Designing a minibinder against a Bacteroidota hypoxanthine phosphoribosyltransferase

The starting design is a 63-residue minibinder with two helices, set against hypoxanthine phosphoribosyltransferase, a purine salvage enzyme from Bacteroidota. All structures and changes in binding described here come from a prediction model, and none has been measured.

Target sequence: MSQATISLHHKEFTPYLTEAELAAAVRRVAQQLSADYAGKIPLFVAVLNGSFMFAADLMKEVSIDCEISFIRVASYQGTSSTGQVKEILGLQDAVEGRHVVILEDIVDTGHTMQMLLQQLGAQNPASLEVATFLIKPDALEVPLSIKYQGVAIPNKFVVGYGLDYDGLGRNYRDLYQAV

Starting design: DDEFELTPEEEADMRAFEAIFQRFANARRAGAADDDPSLRLTDEELRAMMDFNRRFDERARQQ

Computed backbone of the complex, before any changes:
Amino acid sequence: MSQATISLHHKEFTPYLTEAELAAAVRRVAQQLSADYAGKIPLFVAVLNGSFMFAADLMKEVSIDCEISFIRVASYQGTSSTGQVKEILGLQDAVEGRHVVILEDIVDTGHTMQMLLQQLGAQNPASLEVATFLIKPDALEVPLSIKYQGVAIPNKFVVGYGLDYDGLGRNYRDLYQAV
Amino acid sequence: DDEFELTPEEEADMRAFEAIFQRFANARRAGAADDDPSLRLTDEELRAMMDFNRRFDERARQQ
Repeated sequence: MSQATISLHHKEFTPYLTEAELAAAVRRVAQQLSADYAGKIPLFVAVLNGSFMFAADLMKEVSIDCEISFIRVASYQGTSSTGQVKEILGLQDAVEGRHVVILEDIVDTGHTMQMLLQQLGAQNPASLEVATFLIKPDALEVPLSIKYQGVAIPNKFVVGYGLDYDGLGRNYRDLYQAV
Repeated sequence: DDEFELTPEEEADMRAFEAIFQRFANARRAGAADDDPSLRLTDEELRAMMDFNRRFDERARQQ
């Protein structure tokens, strides 16, 4: 905890988890996935932007045959709504019959993940699970069963390791938490 | 009223990033050590990912 507080958009963040602690959490999740999916050739569906770092490190640590596909989730703006409808962009691989694991940087309220599970589940994968690097259990607004969790954290903003605050902070190697 | 869609350039970038990450998994299965260069993002690859994120976010903000 020797690193200084940082300021992004006039909000203060203090050191929370080091690069080494993050790596250990990723390795634990990778080992769990490698054991559970041995011989199944899972398709990892990584949700950009925040999941780049988690996905990169996870791919370096899994010891099984697997494939990866990136997606984005975009808000659909209708004439009477603002940001309520979300769409999956960029999914190229067929999901039907595949063992699918969604990779996410953080699950907080759970609404985006619930939508992803509903939309990907409708495509009849052989199995569908979630691996999230971070989860805020106290922020959940929907019931979710998330089998692979890196770190449970308090309901506070975090930046670093691919996570941003209004576009800033993704490139920090440590995780910082809002004061 | 139309859905926001990826441009052909954004689609190609996402496919290139997938290939990079698939390289990591392939190298590890082949026995690459932790310090193997094939397990590293080059400076160019990292810059391309960061540029993609910035440009996509700017365009998506237009809605």

The binder's first helix lays Met14, Phe17, Phe21 and Phe24 along a largely nonpolar surface that includes the target's Phe52, Ala56, Met59 and Phe70. The binder's Glu18 hydrogen-bonds to the target strand at Ser69 and Phe70. On its second helix, Asp57 forms salt bridges with the target's Arg72 and Arg170. Each candidate carries a few swaps, always in the binder, and is compared with the running best, initially this design.

1. What happens with F24Q, M49T and Q63H? The binder's Phe24 rests on the target's Ala56, Met59 and Lys60, its Met49 lies against the target's Phe52, and its Gln63 has no lasting contact. The candidate ranks lower. Thr49 keeps its partner and His63 grazes the target's Tyr76, but Gln24 only brushes Ala56 and Lys60. A polar amide probably covers this patch less well than a ring.

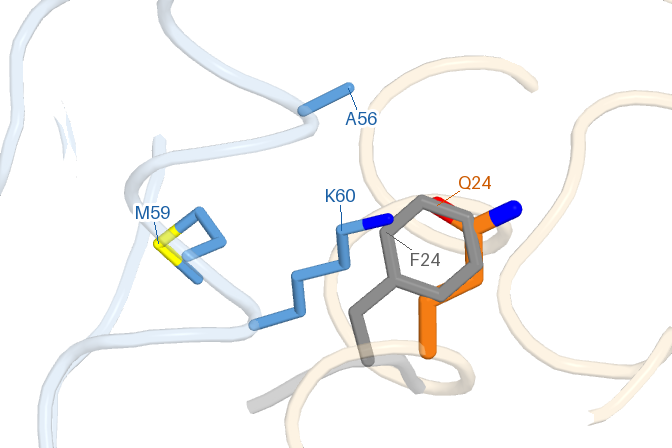
The F24Q swap beside the target's Ala56, Met59 and Lys60, with the old side chain in gray, the new one in orange and target residues in blue. These views use one predicted model apiece and draw its polar contacts as dashes; a bond that most other predictions lack is treated as absent in the text.

2. How do R15I, E18D and L39Q fare? The binder's Arg15 bonds to the backbone of the target's Gly90 and leans on Gln92, Glu18 holds the target's Ser69 and Phe70, and the Leu39 backbone bonds to the target's Lys60. Computed binding goes down. Gln39 keeps its backbone bond, while Asp18 keeps the bond to Phe70 but not to Ser69. Ile15 still meets Gln92, yet its side chain cannot hydrogen-bond to Gly90, which may contribute to the drop.

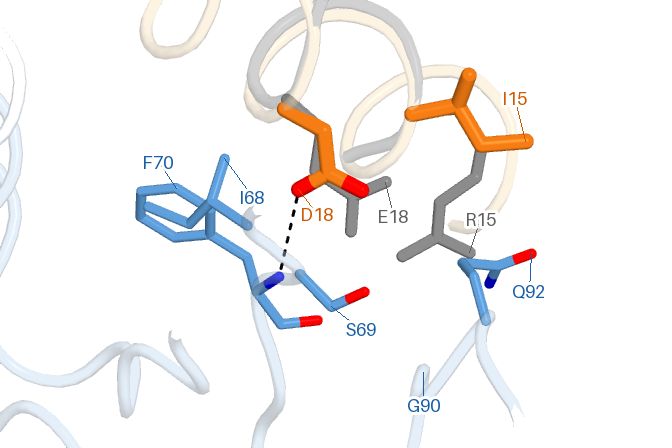
E18D and R15I near the target's Ser69, Phe70, Gly90 and Gln92.

3. The binder's Glu11 hydrogen-bonds to the target's Gln92, close to where Arg15 reaches the target's Gly90. What do E11L and R15Q do here? The pair is predicted to diminish binding. Leu11 hardly reaches Gly90, and Gln15 bonds to Gln92 instead of the backbone. Arginine's long reach may be useful here, though neither swap is tested alone.

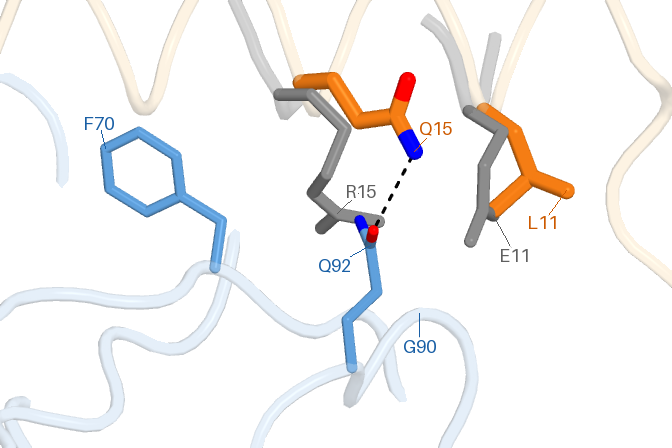
R15Q and E11L with the target's Phe70, Gly90 and Gln92.

4. Where do L6S, F17L and F56H lead? The binder's Leu6 touches the target's Leu89, Phe17 sits against the target's Phe52 and Phe70, and Phe56 lies along the target's Arg72. The candidate ranks far lower, and the model cannot place it with confidence. Each swap shrinks a nonpolar side chain or makes it polar, so lost packing is a plausible cause, but the blame cannot be divided.

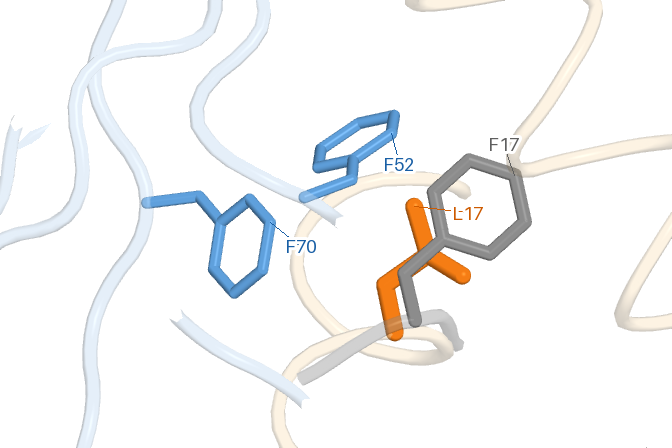
F17L beside the target's Phe52 and Phe70.

5. The binder's Phe21 nestles among the target's Phe52, Ala55, Ala56, Ile68 and Phe70, while Leu39 bonds through its backbone to the target's Lys60. What follows from F21R and L39M? This is expected to be a much weaker binder, with no dependable pose. Methionine can offer the same backbone bond, so the likelier cause is arginine bringing a charge into a nonpolar pocket.

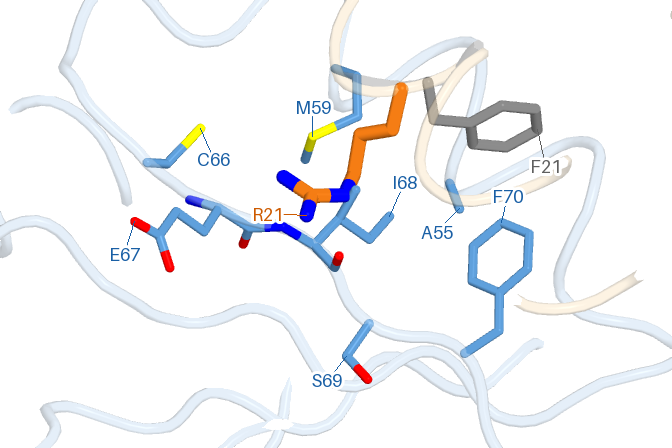
F21R, with the variant laid onto the earlier design's pose, near the target's Ala55, Met59, Ile68 and Phe70.

6. What comes of D1S and M49Y? The binder's Asp1 has no stable partner, and its Met49 rests on the target's Phe52. These swaps are predicted to boost binding, and both pass into the new running best. Ser1 remains free. Tyr49 keeps the packing and adds a hydrogen bond to the backbone of the target's Asn49, while the binder's Leu41 also settles on the target's Phe52. A ring with a polar tip seems suited to this spot, where a nonpolar surface meets a loop.

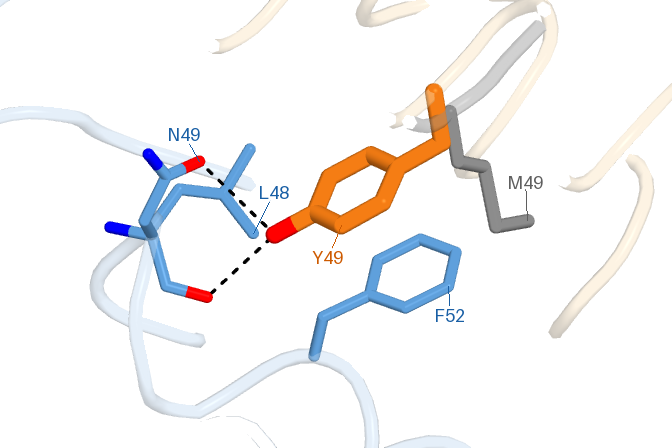
M49Y with the target's Leu48, Asn49 and Phe52.

7. How does the design respond to A25I, R28Y and Y49V? The binder's Ala25 skims the target's Met59 and Cys66, Arg28 bonds to the target's Lys60 backbone and pairs with Glu61, and Tyr49 holds the target's Asn49 and Phe52. Computed binding falls steeply, and the pose becomes uncertain. Isoleucine may crowd a tight spot, tyrosine cannot make the salt bridge, and valine lacks both ring and hydroxyl. Any of these could matter.

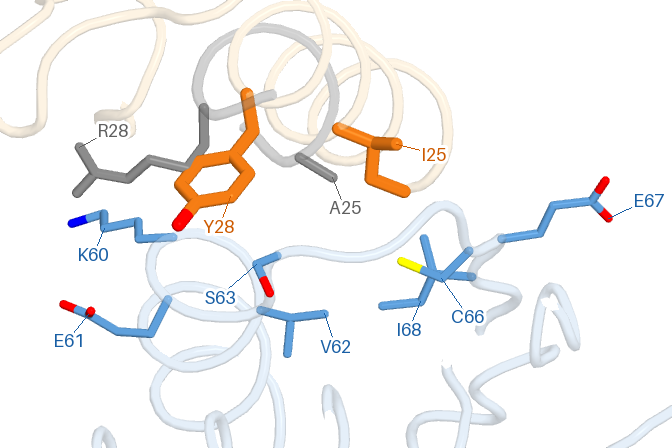
R28Y and A25I near the target's Lys60, Glu61, Cys66 and Ile68.

8. The binder's Phe4 covers the target's Ala74 and Leu89, and Met14 lies across the target's Phe70, Ile71 and Arg72. What is the effect of F4I and M14R? The candidate ranks much lower, with no reliable placement. Arg14 would put a positive charge on a partly nonpolar surface beside Arg72, a likely mismatch, although losing the Phe4 ring may also count.

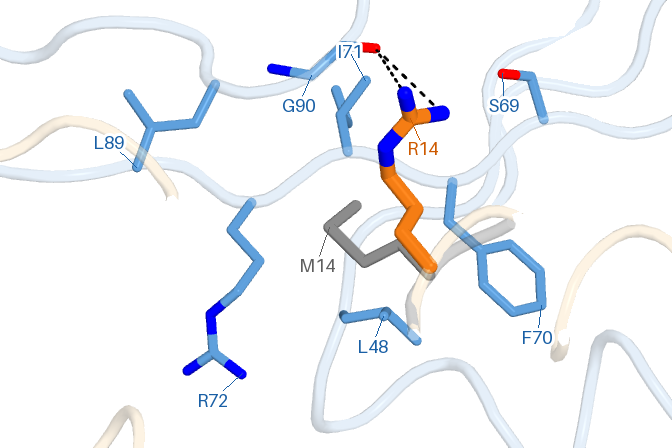
M14R near the target's Phe70, Ile71, Arg72 and Leu89.

9. What about M14L and A60Q? The binder's Met14 spans the target's Phe70 to Arg72, while its Ala60 makes no regular contact. Computed binding goes up, and the running best takes on both swaps. Leu14 only lightly meets the target's Leu48, Phe70 and Gly90, but Gln60 now packs against the target's Ala74. The longer side chain may extend the interface while leucine keeps position 14 nonpolar, though the contacts only partly explain the gain.

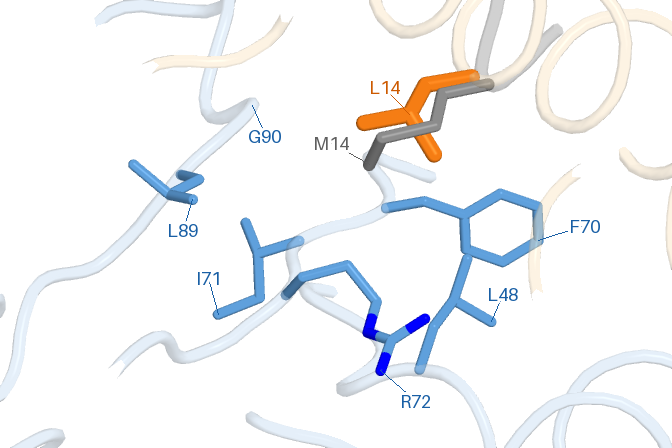
M14L with the target's Leu48, Phe70, Ile71, Arg72 and Gly90.

10. How do D2E, E18R and F56L turn out? The binder's Asp2 brushes the target's Tyr76, Glu18 lies along the target's Ile68 to Phe70, bonding to Ser69 and Phe70, and Phe56 covers the target's Arg72 and Leu89. The swaps are predicted to diminish binding greatly. Glu2 has no partner, and Leu56 loses Leu89. Arg18 finds the target's Ile68 backbone and Asp93 but gives up its earlier hydrogen bonds, and the binder's Phe4 and Leu6 lose packing too. The new salt bridge apparently cannot offset these losses.

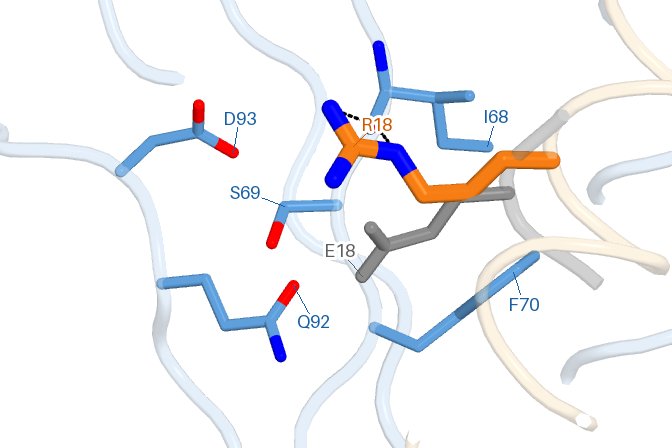
E18R with the target's Ile68, Ser69, Phe70 and Asp93.

11. The binder's Glu3 touches the target's Tyr76 near the like-charged Glu87, and Glu11 now has no consistent partner. What do E3D and E11A bring? The candidate ranks about level, so the running best stands. Asp3 loses contact, and Ala11 just reaches the target's Gln92. Both positions seem peripheral. The binder's Arg15 also loses its bond to the target's Gly90, suggesting that this bond alone is not decisive.

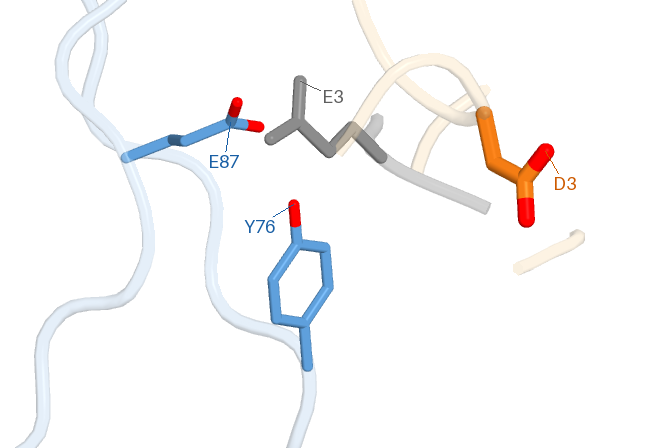
E3D beside the target's Tyr76 and Glu87.

12. What results from S1D and F24V? The binder's Ser1 grazes the target's Gln77, and Phe24 rests on the target's Ala56 and Lys60. This is expected to be a weaker binder. Asp1 has no steady partner, while Val24 meets the target's Met59 and Lys60 but leaves Ala56. As in candidate 1, replacing the ring accompanies loss of the bond from the binder's Leu39 to Lys60, so Phe24 may brace this region.

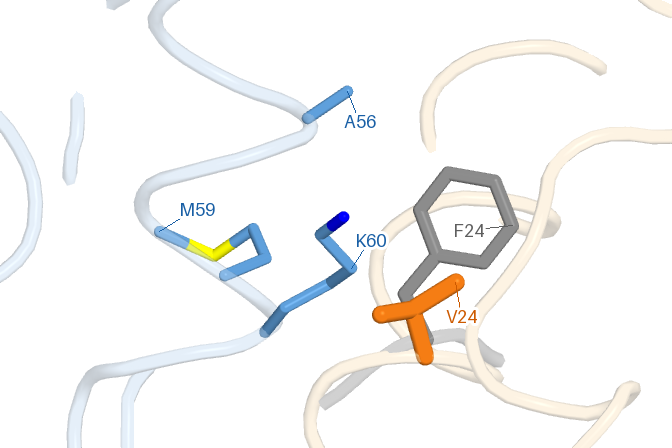
F24V with the target's Ala56, Met59 and Lys60.

13. The binder's Glu18 still bonds to the target's Ser69 and Phe70, while Leu46 and Met50 have no persistent target contact. How do E18D, L46F and M50E compare? The candidate ranks higher and becomes the running best, carrying all three. Asp18 keeps the bond to the Phe70 backbone, Phe46 skims the target's Met53, and Glu50 stays free. The binder's Arg15 now also bonds to that backbone, and its Phe17 and Phe52 reach the target's Leu48. A shorter acid may let its neighbors settle in, but E18D was also part of the lower-ranked candidate 2 and cannot take sole credit.

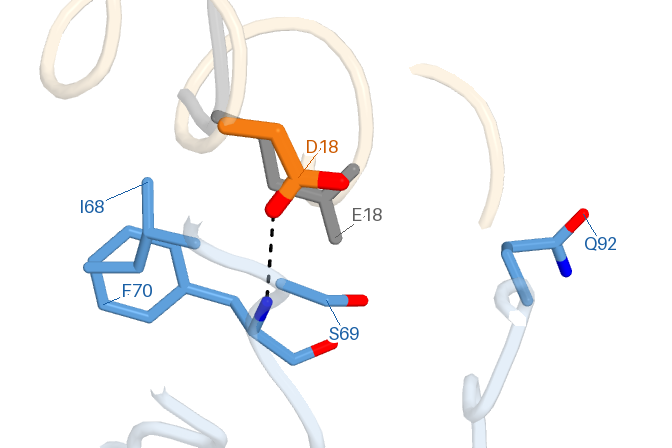
E18D beside the target's Ile68, Ser69, Phe70 and Gln92.

14. What do E3P and R28A do? The binder's Glu3 sits near the target's like-charged Glu87, and Arg28 lies on the target's Lys60 and bonds to its backbone. Computed binding is essentially unchanged, and neither swap is kept. Pro3 packs against the target's Tyr76, and Ala28 still touches Lys60 without the hydrogen bond. Either that bond matters little, or removing the repulsion at position 3 makes up for it.

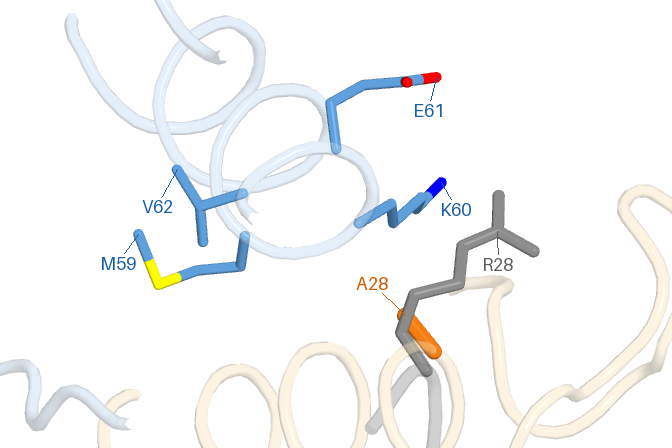
R28A near the target's Met59, Lys60 and Glu61.

15. The binder's Ala25 sits against the target's Met59, and Asn53 touches and bonds to the target's Asn49. Where do A25D and N53S take the design? It is expected to be a far weaker binder. Ser53 preserves both interactions, but Asp25 loses Met59, and the binder's Arg15 lets go of the target's Phe70 and Gly90 backbones. A charge on a close, nonpolar contact is the more probable cause.

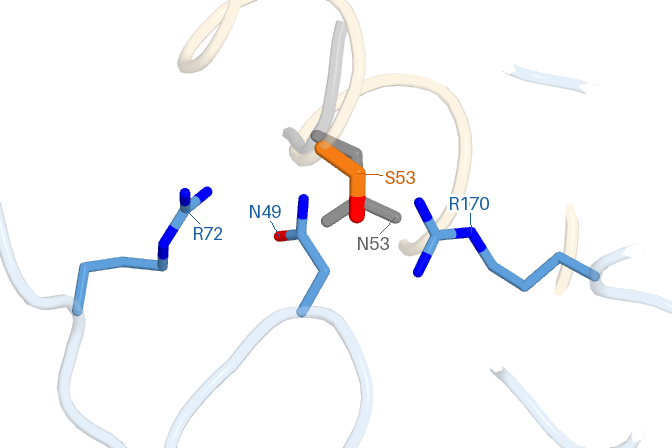
N53S with the target's Asn49, Arg72 and Arg170.

16. How do F21V and Y49F perform? The binder's Phe21 fills the pocket lined by the target's Phe52, Ala55, Ala56, Met59, Ile68 and Phe70, and Tyr49 holds the target's Asn49 backbone and Phe52. Computed binding goes down. Val21 no longer reaches the target's Phe52 or Ala55, and Phe49 packs on the target's Leu48 and Phe52 but has no hydroxyl for the bond. An underfilled pocket, the missing bond or both could explain it.

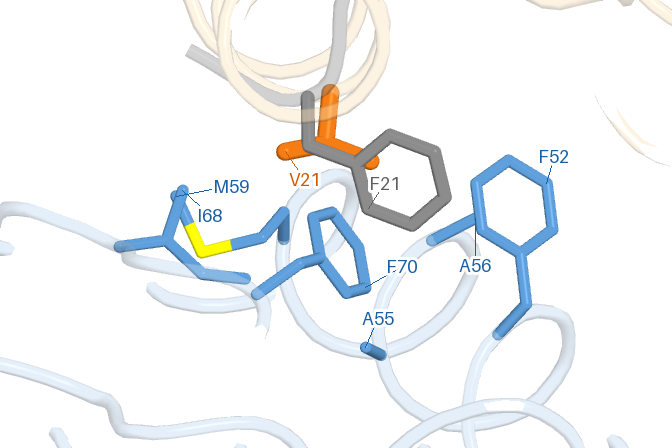
F21V among the target's Phe52, Ala55, Ala56, Met59, Ile68 and Phe70.

17. What is the outcome of E3Y and D18E? The binder's Glu3 lies near the target's Glu87, and Asp18 touches the target's Ser69 and bonds to the Phe70 backbone. The candidate ranks lower. Tyr3 packs on the target's Tyr76, which the binder's Phe4 loses. Glu18 touches more of the strand, yet the Arg15 bond to Phe70 and the Phe17 contact with the target's Leu48, both gained in candidate 13, disappear. This hints that the shorter acid suits its neighbors, though Tyr3 may share the blame.

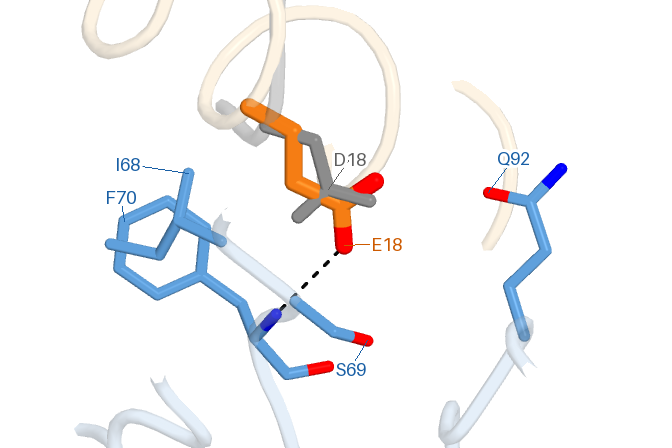
D18E beside the target's Ile68, Ser69, Phe70 and Gln92.

The overall best is candidate 13, which carries D1S, M14L, E18D, L46F, M49Y, M50E and A60Q. It ranks far higher than the starting design, and its interface is predicted with confidence.

Final design: SDEFELTPEEEADLRAFDAIFQRFANARRAGAADDDPSLRLTDEEFRAYEDFNRRFDERQRQQ

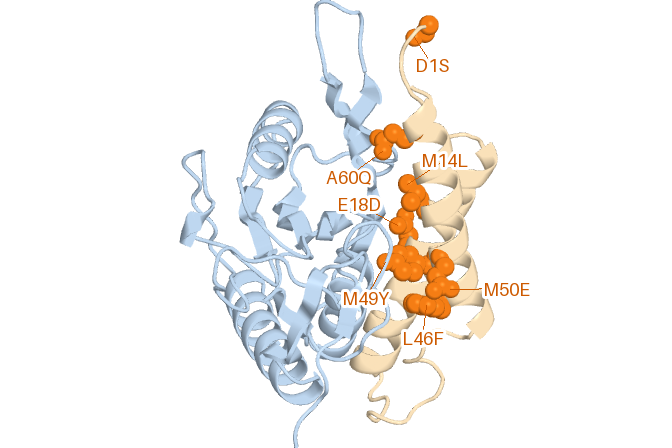
The whole final complex, with the target in pale blue, the binder in pale orange and side chains that differ from the start as orange spheres.

For this target, the predictions favor a nonpolar face on the binder's first helix: Phe21 in the central pocket, Phe17 and Phe24 on either side, leucine at 14 and a small alanine at 25. Along the target's Ser69 and Phe70, they favor an acid at binder position 18, probably aspartate, with Arg15 nearby. On the second helix, the preferred set is Tyr49 at the target's Asn49 and Phe52, Phe56 over the target's Arg72 and Leu89, and Gln60 reaching the target's Ala74. Binder positions 3 and 11 look more forgiving, and possibly 28 as well.

The predictions argue against charges at binder positions 14, 21 and 25, arginine at 18, and smaller or polar replacements for the interface rings. Because every swap came with others, these preferences are inferences from combinations.